The target is an ASCH domain-containing protein from Gammaproteobacteria.

Target sequence: MNDAIISIKPKHVENILSGSKTVELRTRSINLPAGSRLWVYTTLPVGKVRLSMEIEFIEILPPKEIWKKHGKKICISKKEFDEYTKDRDVVSAIGLRNICPLDEDICLETMREYEENFQPPQFISRLYPERALYAAFYA

Starting antibody Fv, each chain numbered sequentially: VH: EVQLVESGGGLVQPGGSLRLSCAASGFTSDVYVINWVRQAPGKGLEWVGFIFTTPTSDTTEYSTSVKGRFTISRDNSKNTLYLQMNSLRAEDTAVYYCARERRGFRLDFWGQGTLVTVSS VL: DIQMTQSPSSLSASVGDRVTITCRASSSINTVHWYQQKPGKAPKLLIYDTSKLQSGVPSRFSGSGSGTDYTLTISSLQPEDFATYYCQQFKKRRTTFGQGTKLEIK

All structures and changes in binding described here are a computer model's predictions, not laboratory observations.

The first mutant pairs H:R103S with L:Y48H (H: marks the binder's heavy chain, L: its light chain, and target residues have no prefix), and predicted affinity decreases sharply. In the starting design, H:R103 of CDR-H3 lies against I106 and A136 and hydrogen-bonds to the A136 backbone. The framework residue L:Y48 rests on E104 and hydrogen-bonds to it. The mutant cannot be placed reliably on the target. Serine lacks arginine's reach, but either swap could be responsible. The starting design remains the incumbent, the best so far and the basis for the next mutant.

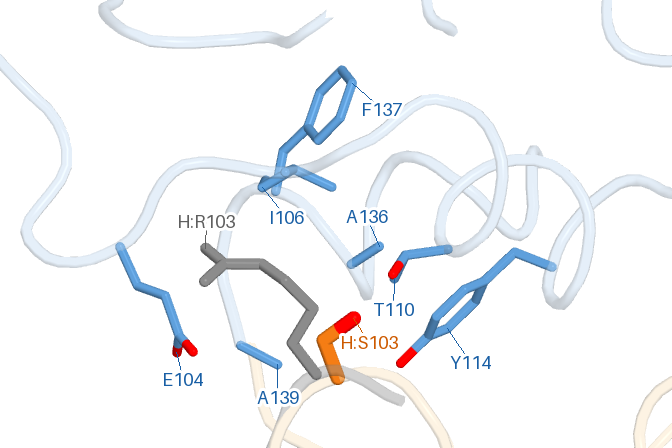
H:R103S, with the old side chain in gray, the new one in orange, and target residues including I106, A136 and F137 in blue. Dashes in these pictures mark polar contacts in a single prediction; the text follows the consensus of the predictions, so the two can differ.

H:R103A with L:Y48F also comes out far behind in the prediction, again without a trustworthy pose. Phenylalanine keeps the ring of L:Y48 but has no hydroxyl to offer E104, while alanine removes most of the side chain that lay along I106 and A136. Both positions lose a hydrogen-bonding group, so their effects cannot be separated.

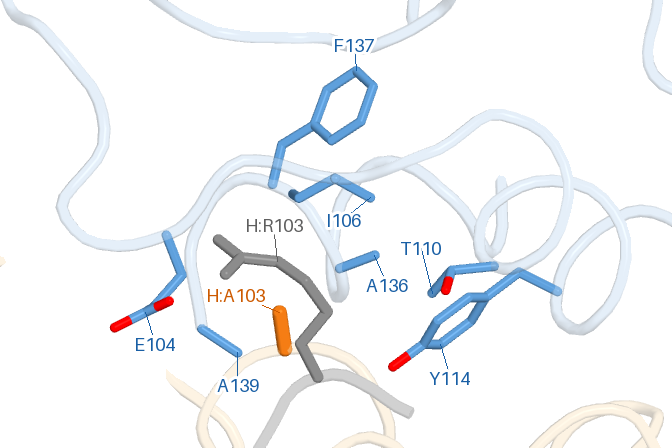
H:R103A, shown with target residues including I106, A136 and A139.

H:R106W is predicted to diminish binding greatly. This CDR-H3 arginine only grazes E104, yet the tryptophan version has no dependable placement. So faint a contact does not explain the loss, though a bulky neutral ring may suit this acidic neighborhood less well than a flexible positive side chain.

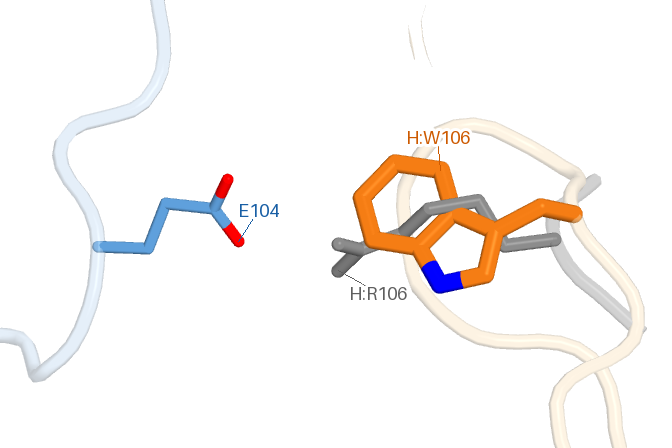
H:R106W beside target residue E104.

With L:N30G in CDR-L1, predicted affinity decreases steeply. The asparagine sits against E109 and hydrogen-bonds to E113, one turn apart on a target helix. Glycine has no side chain for either task and may also loosen the loop, which could be why no convincing complex emerges.

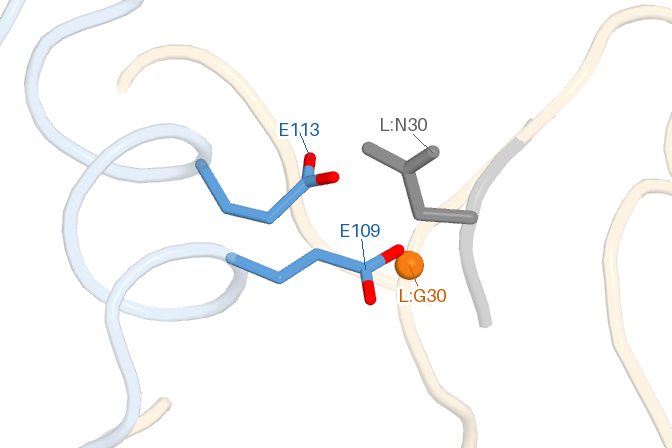
L:N30G with target residues E109 and E113.

The swap L:Y48Q comes out ahead in the prediction. Glutamine gives up the ring's packing against E104, in a target loop, but keeps a hydrogen bond to it. Elsewhere, H:R102 gains contact with A139, and L:F90 with T110. The ring thus appears dispensable, and a flexible amide may suit the carboxylate better. Histidine and phenylalanine were tried here only alongside swaps at H:R103, so their own merits are unknown. This mutant becomes the incumbent.

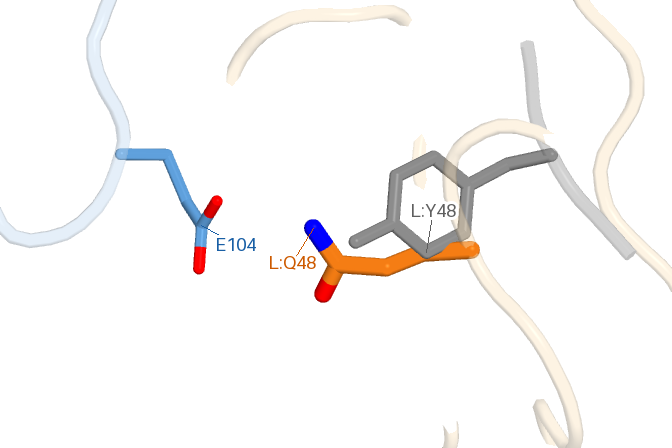
L:Y48Q next to target residue E104.

Adding H:P55T and H:F105M is predicted to diminish binding. Neither proline nor threonine at H:55, in CDR-H2, touches the target consistently, and methionine at H:105, in CDR-H3, brushes Y114 just as phenylalanine does. The mutant even gains a salt bridge from H:R106 to E104 and packing of L:N30 against E109. The contacts leave the setback unexplained, and neither swap is kept.

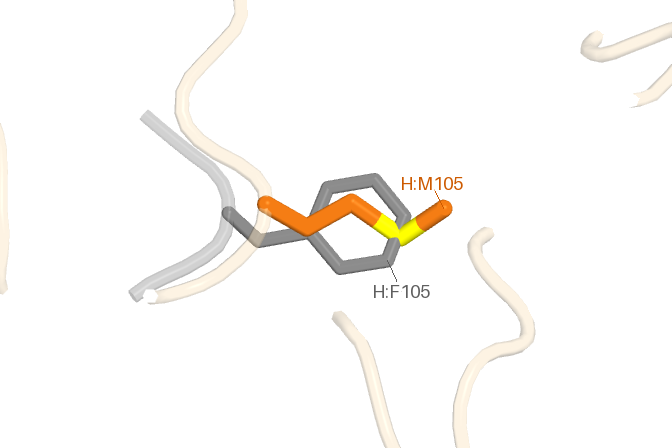
H:F105M, with no target residue near enough to be drawn.

Predicted affinity decreases markedly with L:R93S. In the incumbent, this CDR-L3 arginine leans on Y114 and A132 while its backbone hydrogen-bonds to that of E113. The serine mutant's position on the target is uncertain. Since serine could in principle make the same backbone bond, the likelier cause is the loss of arginine's long packing surface.

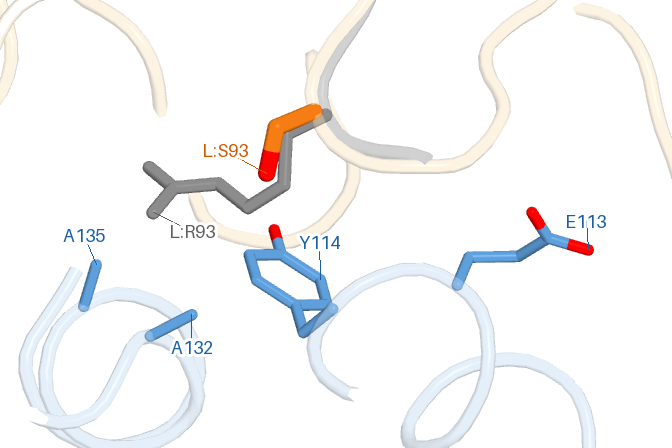
L:R93S among target residues E113, Y114, A132 and A135.

The mutant carrying H:F52W and L:K52Q comes out well behind in the prediction. In CDR-H2, H:F52 rests on the helical residues Y134 and A135, whereas tryptophan meets Y114 and A132 instead. In CDR-L2, L:K52 lies against E104 and forms a salt bridge with it, but neutral glutamine makes only glancing contact. H:P55 reaches P129, while H:V31 leaves Y134 and Y138 and L:K92 loses its salt bridge to E116. Such widespread changes suggest that the binder has shifted, though either swap might drive this.

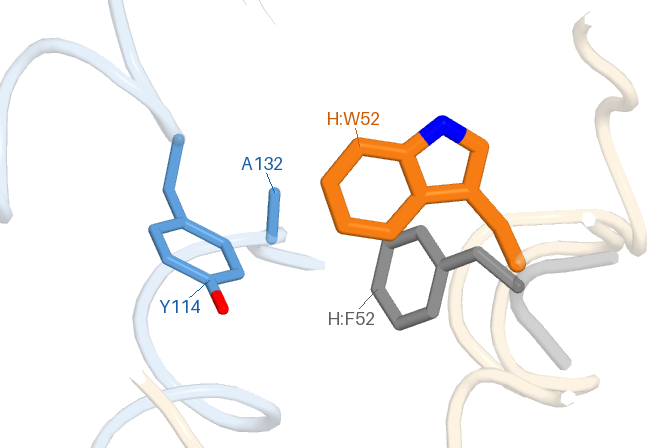
H:F52W with target residues Y114 and A132.

L:K92N brings a large decrease in predicted affinity. This CDR-L3 lysine forms a salt bridge with E116, in a target loop, and uses its backbone to hydrogen-bond to E113. With asparagine, no reliable binding arrangement is found. The shorter, neutral side chain cannot supply the charge pair, which may also help hold the backbone against E113.

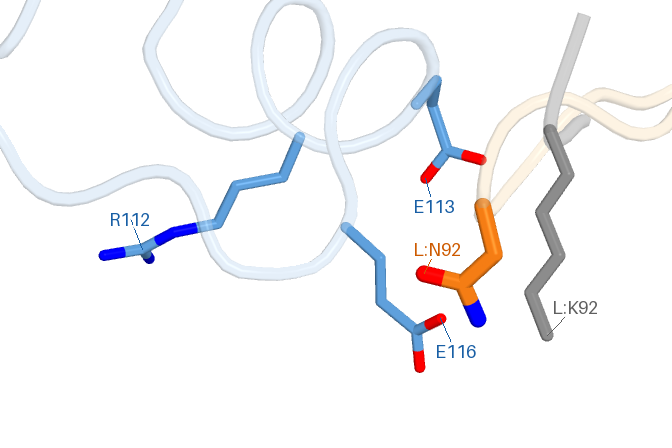
L:K92N near target residues R112, E113 and E116.

Together, H:G104P and L:F90W are predicted to diminish binding severely. The backbone of H:G104 in CDR-H3 hydrogen-bonds to Y114, and L:F90 in CDR-L3 presses on T110 and E113 of the same helix. The mutant yields no credible pose. Proline restricts the backbone and removes its amide hydrogen, while tryptophan needs more room, so either could spoil a close fit.

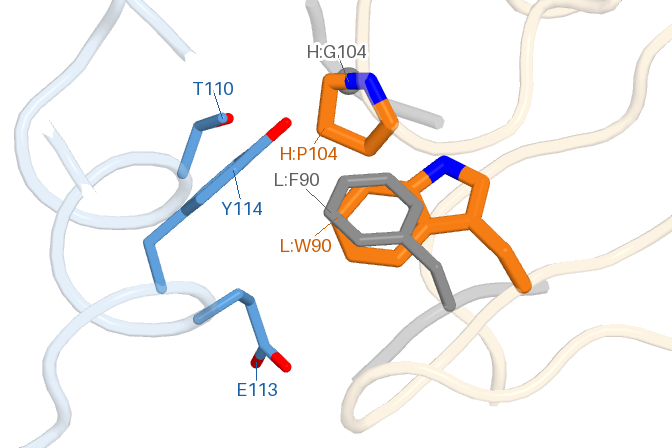
H:G104P and L:F90W with target residues T110, E113 and Y114.

H:F105I comes out behind in the prediction. Where phenylalanine skims Y114, isoleucine settles against E104, and H:E101 gains a hydrogen bond to Y114. However, H:R103 loses both its packing and its hydrogen bond at A136, and L:F90 parts from T110. The branched side chain may rearrange CDR-H3 at the expense of more useful contacts. The incumbent still carries only L:Y48Q.

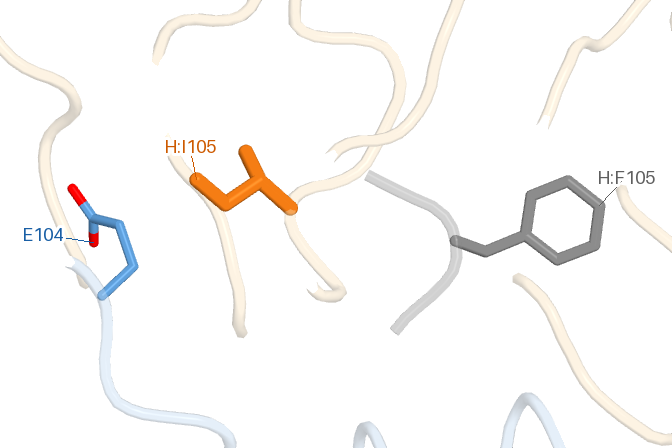
H:F105I beside target residue E104.

With H:G104N, predicted affinity increases. Asparagine preserves the backbone hydrogen bond to Y114 and adds packing against E113. H:R103 and H:R106 both gain salt bridges to E104, and H:R103 takes over contact with A139 from H:R102. In exchange, H:R103 loses a hydrogen bond to the F137 backbone, and L:F90 its contact with T110. Position H:104 seems to have room for a side chain that leaves the backbone bond intact, and the new charge pairs may contribute too. H:G104N joins L:Y48Q in the incumbent.

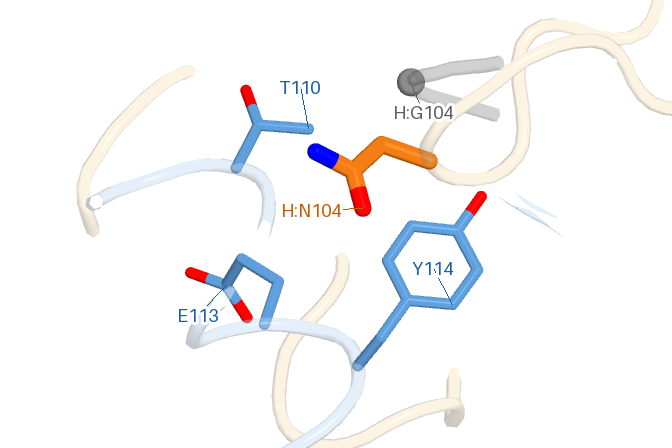
H:G104N with target residues T110, E113 and Y114.

The CDR-L3 swap L:T95S is predicted to diminish binding. Neither threonine nor serine makes lasting contact with the target, but L:N30 loses a hydrogen bond to E109. Threonine's methyl group may help support the light-chain loops, an indirect effect that the contacts cannot confirm. Threonine stays.

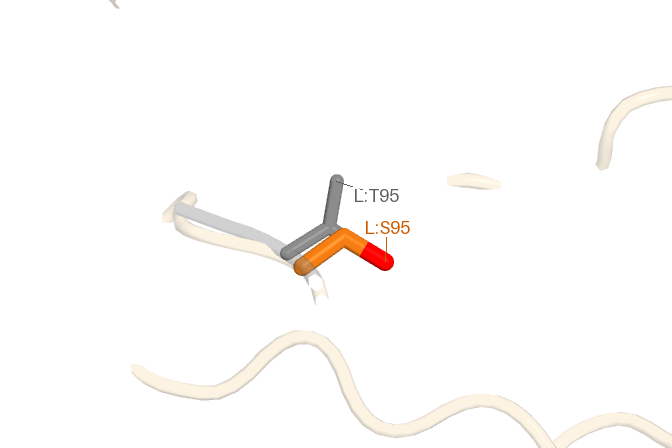
L:T95S, with no target residue close enough to appear.

Combining H:N104A with L:F90M is predicted to boost binding. Alanine retains both the packing against E113 and the backbone bond to Y114, so these contacts do not need asparagine's amide. L:F90 by now hardly reaches E113, whereas the flexible methionine fits against it. H:F105 also gains packing with E113, and L:K92 with E116. On the other hand, L:N30 loses its hydrogen bonds to E109 and E113, L:K92 loses a backbone hydrogen bond to E113, and H:E101 ends up near the like charge of E113. Closer packing plausibly outweighs these costs, although neither swap can be credited alone. Both enter the incumbent.

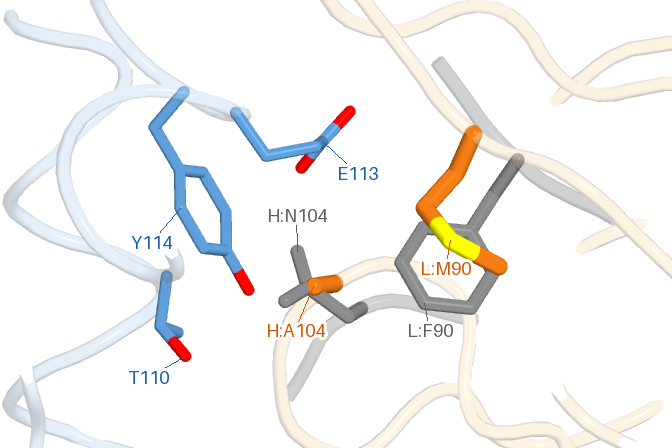
H:N104A and L:F90M with target residues T110, E113 and Y114.

H:E101L, in CDR-H3, comes out far behind in the prediction. Leucine removes the negative charge near E113 but makes only faint contact with Y114 and A139. H:R103 loses its salt bridge to E104 and its contact with A139, and H:F52 loses Y134 while gaining A132. New contacts from H:V31 to A135 and from H:T54 to P129 do not compensate. The glutamate may help organize its arginine-rich loop, a role that could outweigh the apparent repulsion, and it is retained.

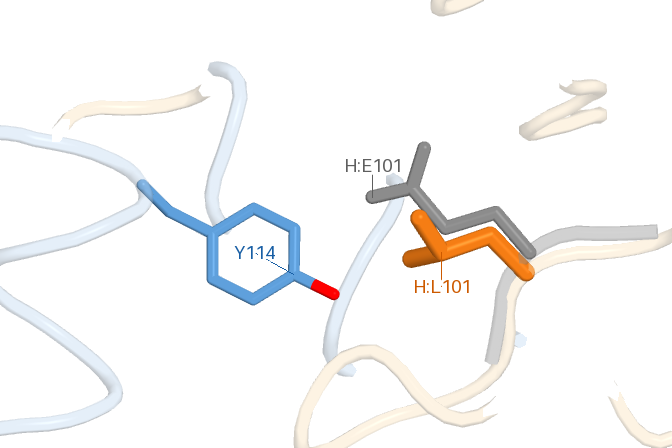
H:E101L near target residue Y114.

The best design overall carries L:Y48Q, L:F90M and H:G104A, the latter reached by way of asparagine. Its predicted affinity is far higher than that of the starting design, and its interface is modelled with confidence.

Final sequence: VH: EVQLVESGGGLVQPGGSLRLSCAASGFTSDVYVINWVRQAPGKGLEWVGFIFTTPTSDTTEYSTSVKGRFTISRDNSKNTLYLQMNSLRAEDTAVYYCARERRAFRLDFWGQGTLVTVSS VL: DIQMTQSPSSLSASVGDRVTITCRASSSINTVHWYQQKPGKAPKLLIQDTSKLQSGVPSRFSGSGSGTDYTLTISSLQPEDFATYYCQQMKKRRTTFGQGTKLEIK

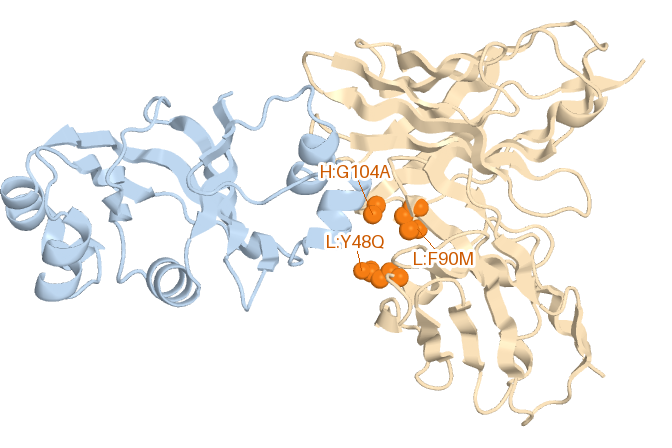
The whole final complex, with the target in pale blue, the binder in pale orange and the side chains that differ from the start as orange spheres.

Against this target, the predictions favor positive charges and hydrogen-bond donors facing the acidic loops. H:R102 and H:R103 pair with D103, while H:R103, H:R106 and L:K52 pair with E104, which also takes a hydrogen bond from L:Q48. L:K92 pairs with E116. Length seems to matter alongside charge, since H:R103 also lies across I106, A136 and A139, and L:R93 across E113 and Y114.

Along the helix bearing E109, E113 and Y114, they favor close packing by side chains of modest bulk: asparagine at L:30, and a small residue at H:104 that keeps its backbone bond to Y114, with alanine there and methionine at L:90 the best combination tried. The helix bearing Y134, A135 and Y138 is covered by the largely nonpolar surfaces of H:V31, H:F52 and H:T54.

The predictions argue against shortening L:N30, L:K92 or L:R93, and against tryptophan at H:106. Small residues at H:103, proline at H:104, tryptophan at H:52 or L:90, and glutamine at L:52 are also suspect, though each was tried only in a pair. H:E101, H:F105 and L:T95 are best left as they are, since a residue that looks unfavorable or idle at the interface may still support the loops that make the contacts.